# Mutational analysis of a nanobody against an Acer pentatricopeptide repeat protein

Target, a pentatricopeptide repeat-containing protein from Acer (possibly a single domain): MYAESGEAESARKVFSDLKRKDTMAWTSMIIGLAMHGHGEEALSTFKRMQEDATVSPDQITYIGVLCACSHVGLVEKGQRHFTEMINVYGIEPTIEHYGCMVDLLSRAGYFEEAERLFRKQQQL

Starting nanobody binder, numbered sequentially along the chain: QVQLQESGGGLVQPGGSLRLSCAASGSISDFFAVGWYRQPPGKQREWVATILLLDYKEYADSVKGRFAISRDNAKNTVYLQMNDLKPEDTAVYYCNAGFARDESWGQGTQVTVSS

Predicted complex (target, then binder):
């Protein structure tokens, strides 16, 4: 049984029915998918967002993207999106973005690396 | 405060190679991200390559396959190996070691590719 699928299915339906999707609509869907354990789908949704020339990811979008990477355990992809955020979209990382990277490294077993990043994050 | 010093720039013919070095005053292994950027004459500074904690590497499309970033933690240095250089690679090259608010930049090293 889909204990969480009822809420996720309703959100997917609402999202698919939108005639126009602005940055907030894409971001809300990505975050919702990531938070409800659908990290791979969140990343696929982000890819579709990037293909839409009328919108751009923002700081909040990338929190969802990095959270999705952390939950699925995609260290390399998470690092790629972190770099992309800065160098392609010009978005400065926040404490929340670094927190997502600490969580990603920790979940993937890179404990010394996560601790070093956490210590530096605490100095922000 | 980390201080960065770029070196290895110079004048080179098209098709040539150079290796840039970025030496850090602090431990380079403590930085989440270390990157190379360049500012071509009369243009805005642009990203070239980044290396992260786990040696994940990413490159701008314009340099993929020609440039390689690496680091040597024992020497506290990040390198940018530049092969098959083209006139459009002419720029001042900067390294940057960043955590959110305290980005550290070097003074830059000039790379000139001329026929």

The structures and binding effects described here, however plausible, come from computation and have not been measured.

(1) Y56N, in the binder's CDR2, is predicted to be deleterious relative to the starting design, which serves as the baseline. Y56 lies against target E76, Q79 and R80, whereas the asparagine candidate cannot be placed reliably on the target. A tyrosine ring can cover the aliphatic stems of these long polar side chains, and asparagine is probably too small to do the same. Y56 is retained.

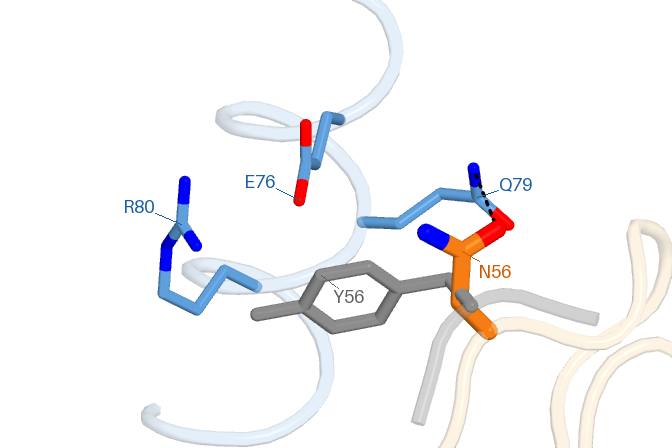
Y56N near target E76, Q79 and R80, with the old side chain in gray, the new one in orange and target residues in blue. Throughout, dashed lines are the polar contacts of just the one model drawn; the text goes by what most predictions agree on, which may be fewer bonds.

(2) R101L, in CDR3, ranks worse than the baseline. Binder R101 has no consistent partner on the target, yet the modelled binding mode becomes uncertain when leucine replaces it. The contacts offer no explanation, and the mutation is dropped.

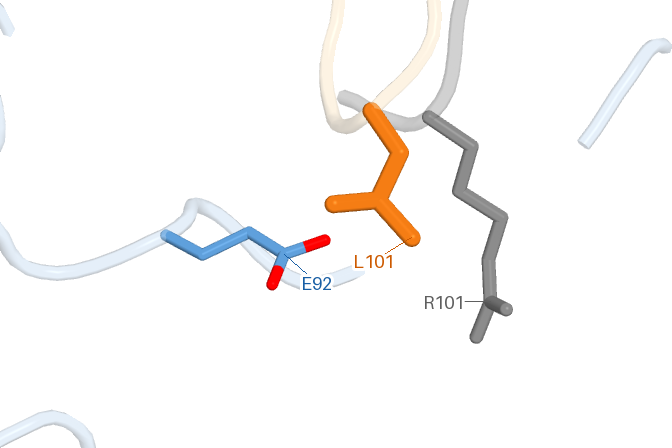
R101L shown with target E92.

(3) The candidate combining L52F and E58P in CDR2 is expected to be a weaker binder. In the baseline, binder L52 rests on target Q79, while binder E58 only grazes target R80 and T83. The candidate has no well-defined binding mode. Phenylalanine may crowd the target helix, or proline may distort the binder's backbone, but the two effects cannot be separated. Neither mutation is kept.

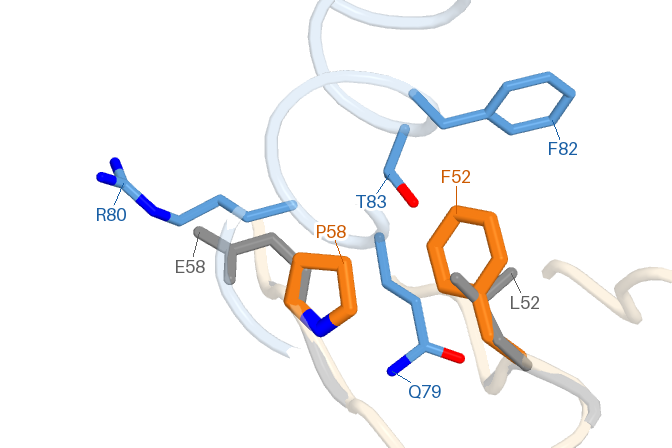
L52F and E58P in a superposed view with target Q79, R80, F82 and T83.

(4) With F99E and R101I in CDR3, the nanobody is predicted to bind more tightly. Binder F99 makes only marginal contact with target Y98, whereas E99 packs against target F82 and forms a salt bridge with target K120. Position 101 lacks a steady partner as either arginine or isoleucine. The new charge pair is a plausible source of the gain, although the mutations are not tested singly. Both enter the baseline.

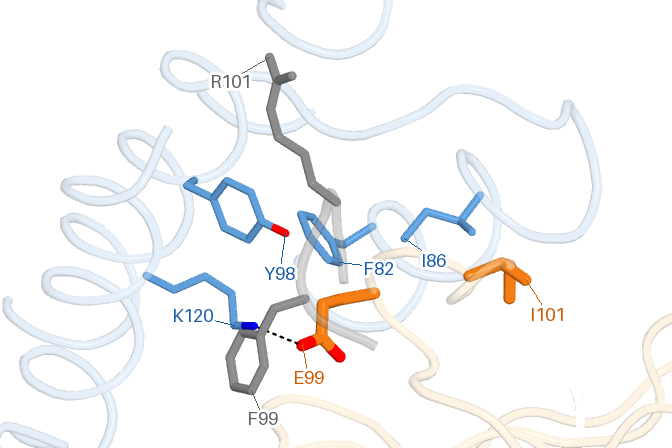
F99E and R101I in a superposed view with target F82, I86, Y98 and K120.

(5) E99T ranks worse than this new baseline. Binder E99 contacts target F82 and pairs with K120, while the threonine candidate yields no dependable complex. Threonine is shorter and uncharged, so the result suggests that reach and negative charge are useful here. E99 stays.

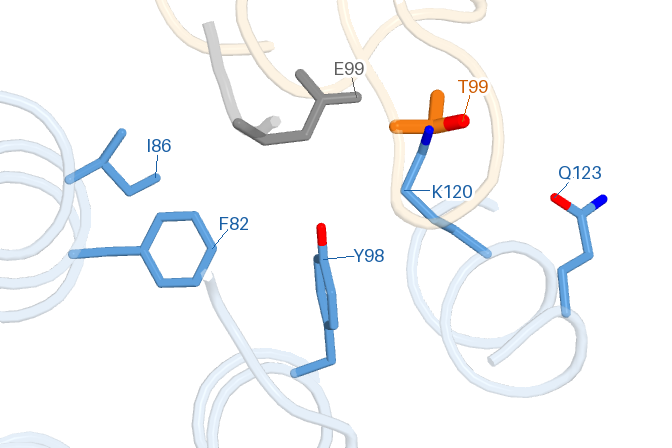
E99T in a superposed view with target F82, Y98 and K120.

(6) Y56L together with E58W, both in CDR2, is predicted to be strongly deleterious. In the current baseline, binder Y56 covers target V75, E76 and Q79, and binder E58 lies against target R80 and T83, forming a salt bridge with R80. The candidate gives up both an aromatic ring and a carboxylate, and its position on the target is unresolved. This result alone cannot apportion the loss, and both mutations are discarded.

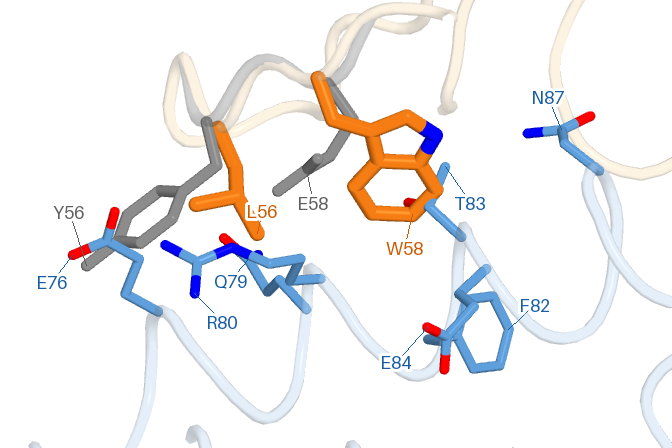
Y56L and E58W in a superposed view with target E76, Q79, R80 and T83.

(7) E58W alone also ranks far worse than the baseline, again without a reliable binding mode. Tryptophan cannot reproduce the salt bridge from binder E58 to target R80, and its large ring may fit poorly beside target T83. This mutation is sufficient for a large predicted loss, which leaves the effect of Y56L undetermined. E58 is retained.

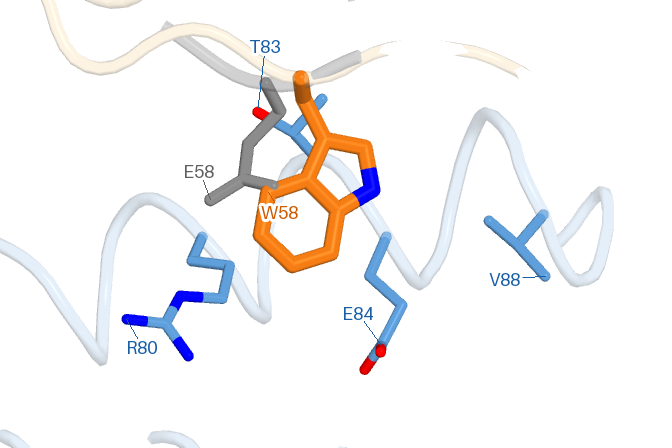
E58W near target R80, T83 and E84.

(8) A much weaker binder is expected when L54Y and Y56D are combined in CDR2. Binder L54 normally sits against target Y110 and E113, and binder Y56 against target V75, E76 and Q79. No trustworthy complex emerges for the candidate. Aspartate at 56 would remove the ring and bring a negative charge near target E76, while tyrosine at 54 may be too bulky. Either could be responsible, and the baseline is unchanged.

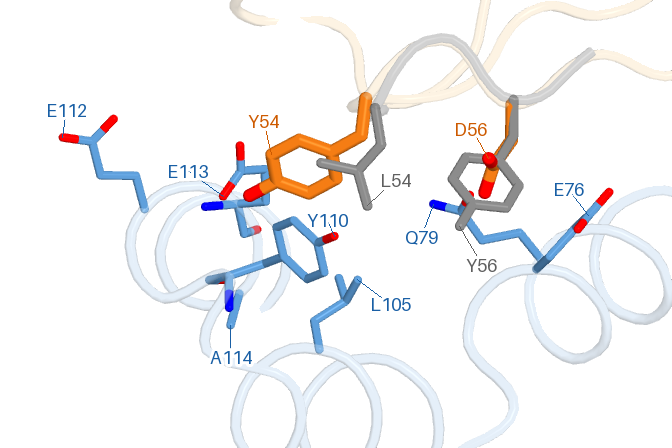
L54Y and Y56D in a superposed view with target E76, Q79, Y110 and E113.

(9) L54D is predicted to weaken binding. Binder L54 contacts target Y110 and E113, but the aspartate candidate cannot be positioned with confidence. A carboxylate next to target E113 would probably be repelled, and would also be costly to shield from water. The mutation is not adopted.

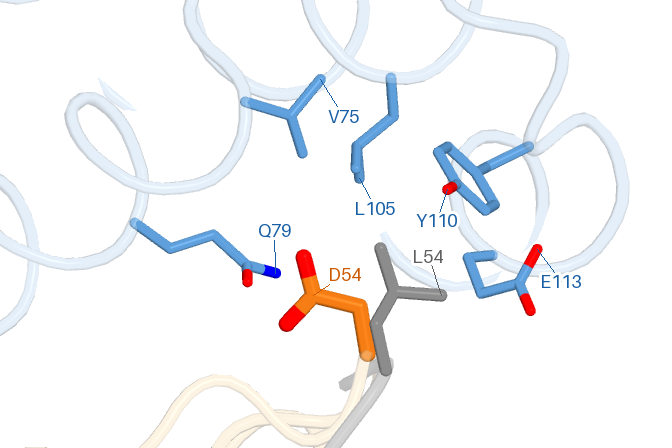
L54D in a superposed view with target Q79, L105, Y110 and E113.

(10) G98R, in CDR3, ranks far better than the baseline. Binder G98 scarcely reaches target I86, whereas R98 packs against it and forms a salt bridge with E92 in a target loop. Arginine appears well suited to this spot, with an aliphatic stem for the hydrophobic residue and a charged tip for the acid. The binder also shifts on the target. Its CDR1 residue D30 gains packing and a salt bridge with target K120, and its F32 gains contact with target Y98, while its E58 no longer packs against target R80. The predicted benefit may therefore extend beyond the new side chain. G98R joins the baseline.

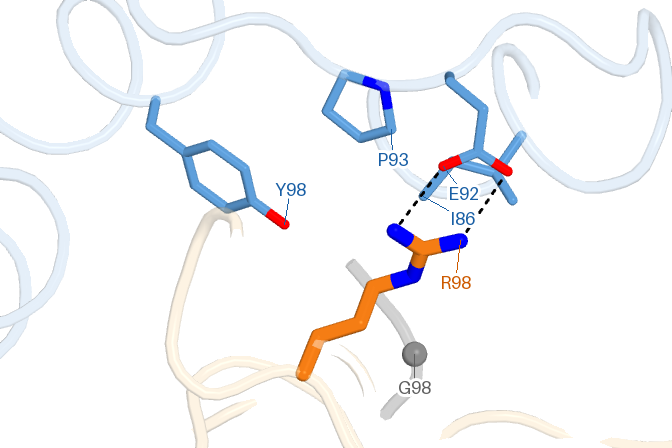
G98R in a superposed view with target I86, E92, P93 and Y98.

(11) The pair D30Y, in CDR1, and R98Y, in CDR3, is predicted to bind much more weakly. Binder position 30 trades its packing and salt bridge with target K120 for contact with target R116. The tyrosine at binder position 98 still meets target I86 and adds P93, but loses the salt bridge to E92. Framework residue W47 of the binder also loses contact with target T83. Aromatic packing does not seem to compensate for the two charge pairs, although the share of each mutation is unknown. Both are rejected.

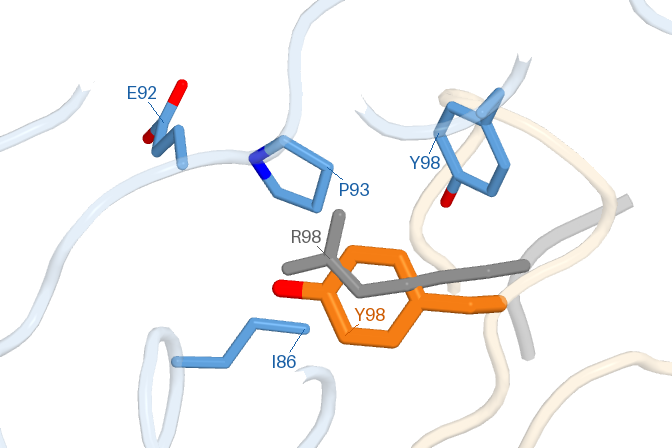
The R98Y mutation near target I86, E92, P93 and Y98.

(12) L53I in CDR2 with A100R in CDR3 ranks worse than the baseline. Binder L53 touches target L105 and E113, and isoleucine keeps only the E113 contact. Binder R100 reproduces the contacts of alanine: a backbone hydrogen bond to target Y98 and packing against Y98, K120 and Q121. Arginine thus gains no partner and puts a positive charge near target K120, which may be unfavorable. The contacts do not establish which mutation is responsible, and neither is carried forward.

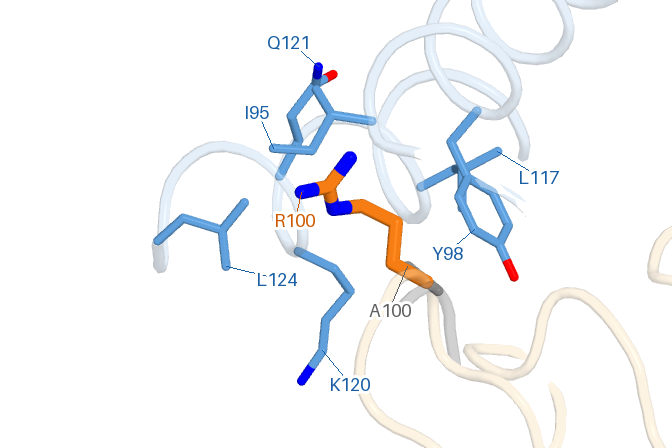
The A100R mutation near target Y98, L117, K120 and Q121.

(13) A100G is predicted to be neutral. Glycine preserves the backbone hydrogen bond to target Y98 but loses the packing of alanine against target Y98, K120 and Q121. Meanwhile, binder I101 gains a backbone hydrogen bond to target Q121. These changes may offset each other, and the methyl group appears dispensable. The baseline keeps A100.

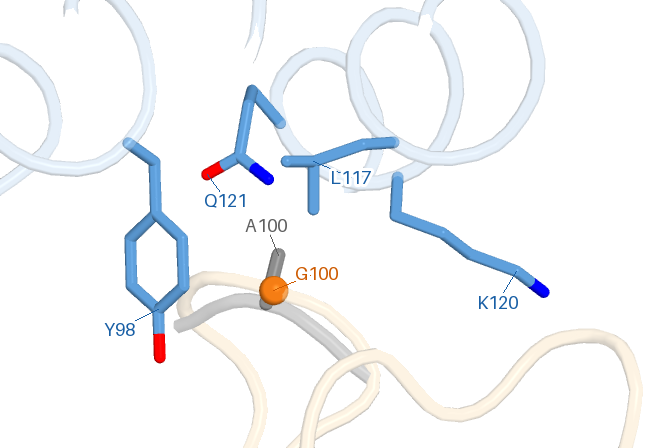
A100G near target Y98, K120 and Q121.

(14) Combining R98F and A100T in CDR3 is expected to give a far weaker binder. In the baseline, binder R98 engages target I86 and E92, and binder A100 fits against target Y98, K120 and Q121. The candidate's placement is too uncertain to assign contacts. Like tyrosine in candidate 11, phenylalanine cannot form the salt bridge to E92, but both candidates carry a second mutation, and here the branched threonine could disturb the fit. Neither change is kept.

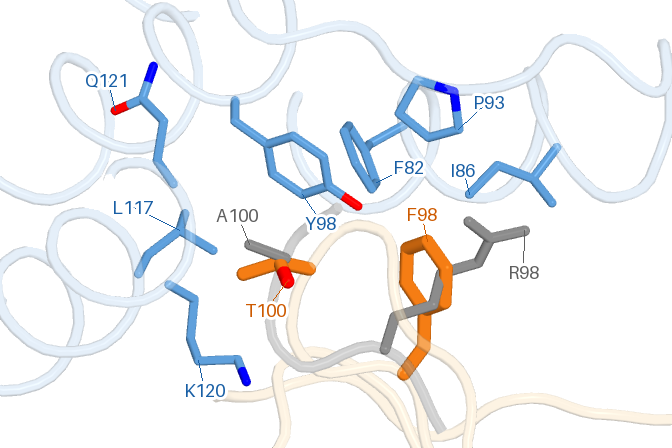
R98F and A100T near target I86, P93, Y98, K120 and Q121.

(15) L54N, in CDR2, ranks about level with the baseline. Binder L54 now contacts target Q79, L105, Y110 and E113. Asparagine maintains the packing on Y110 and E113 and hydrogen-bonds to Q79, but no longer reaches L105. Elsewhere, the salt bridge between binder E99 and target K120 is lost. The contrast with the similarly sized aspartate of candidate 9 suggests that this position tolerates polarity better than negative charge, although the two baselines differ. L54 remains.

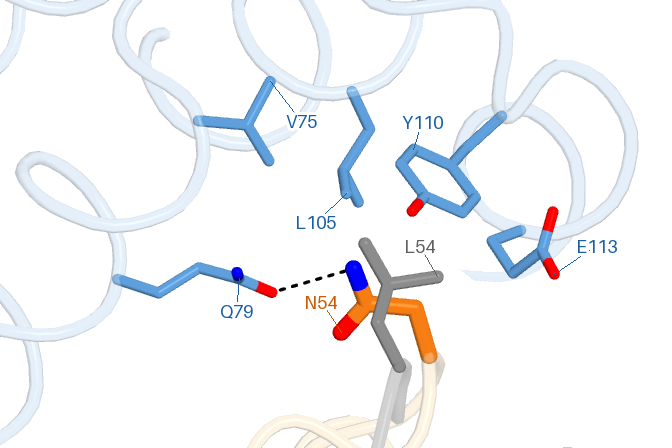
L54N near target Q79, L105, Y110 and E113.

(16) For D30E, in CDR1, predicted binding is essentially unchanged. Binder D30 packs against target K120 and forms a salt bridge with it. The longer glutamate contacts both R116 and K120 of the target without that bridge. Either acid seems acceptable beside this basic patch, and the baseline retains D30.

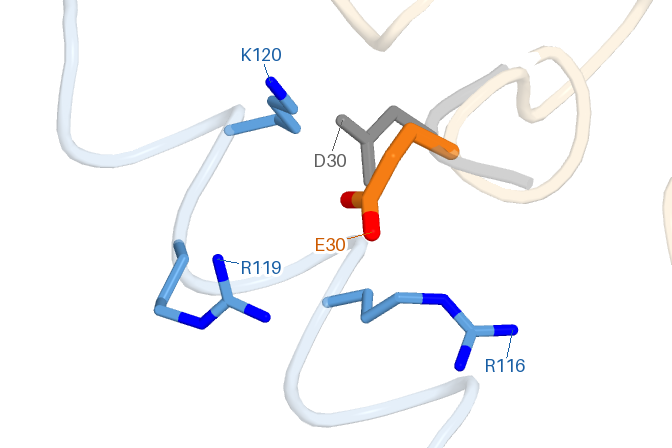
D30E near target R116, R119 and K120.

(17) L53T, in CDR2, is predicted to be beneficial. Binder L53 contacts target L105 and E113, while threonine contacts only E113, so the contacts do not account for the gain. A small polar side chain may simply suit the neighboring acid better. Isoleucine loses the same L105 contact in candidate 12, which makes that loss an unlikely explanation by itself for the poorer ranking there. L53T enters the baseline.

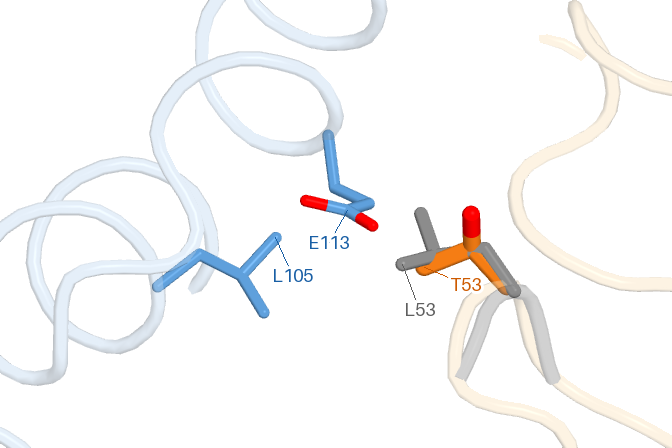
L53T near target L105 and E113.

The best design overall is candidate 17, which carries L53T, G98R, F99E and R101I. It ranks far better than the starting nanobody, and its interface is modelled with confidence.

Final sequence: QVQLQESGGGLVQPGGSLRLSCAASGSISDFFAVGWYRQPPGKQREWVATILTLDYKEYADSVKGRFAISRDNAKNTVYLQMNDLKPEDTAVYYCNAREAIDESWGQGTQVTVSS

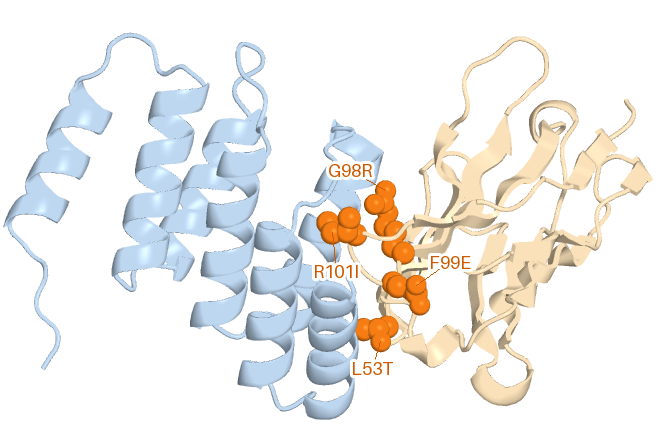
The final complex, with the target in pale blue, the binder in pale orange and side chains that differ from the start as orange spheres.

The predictions favor a binder that matches the target's charges around a patch of hydrophobic contacts. The clearest support is for arginine at binder position 98, which in the final model lies on target I86 and P93 and pairs with E92. Acidic side chains suit the target's basic helix, where binder D30 pairs with R119 and K120 and binder E99 with K120. Binder F32 covers target F82, Y98, M101 and L117, and binder I101 now contacts target T94, I95, Y98 and L124. Binder position 100 hydrogen-bonds to target Y98 through its backbone and does well with alanine or glycine. Framework residues Y37 and W47 of the binder, along with its T50, engage target N87, although these three and F32 are never varied.

In CDR2, the predictions favor tyrosine at 56 against target E76, Q79 and R80, threonine at 53 beside target E113, leucine or asparagine at 54 against target Y110, and glutamate at 58 next to target T83. The single mutations to avoid are asparagine at binder position 56, aspartate at 54, tryptophan at 58, threonine at 99 and, on the starting design, leucine at 101. Aromatic residues at 30 or 98 and larger side chains at 100 also appear unfavorable, though that evidence comes only from paired mutations.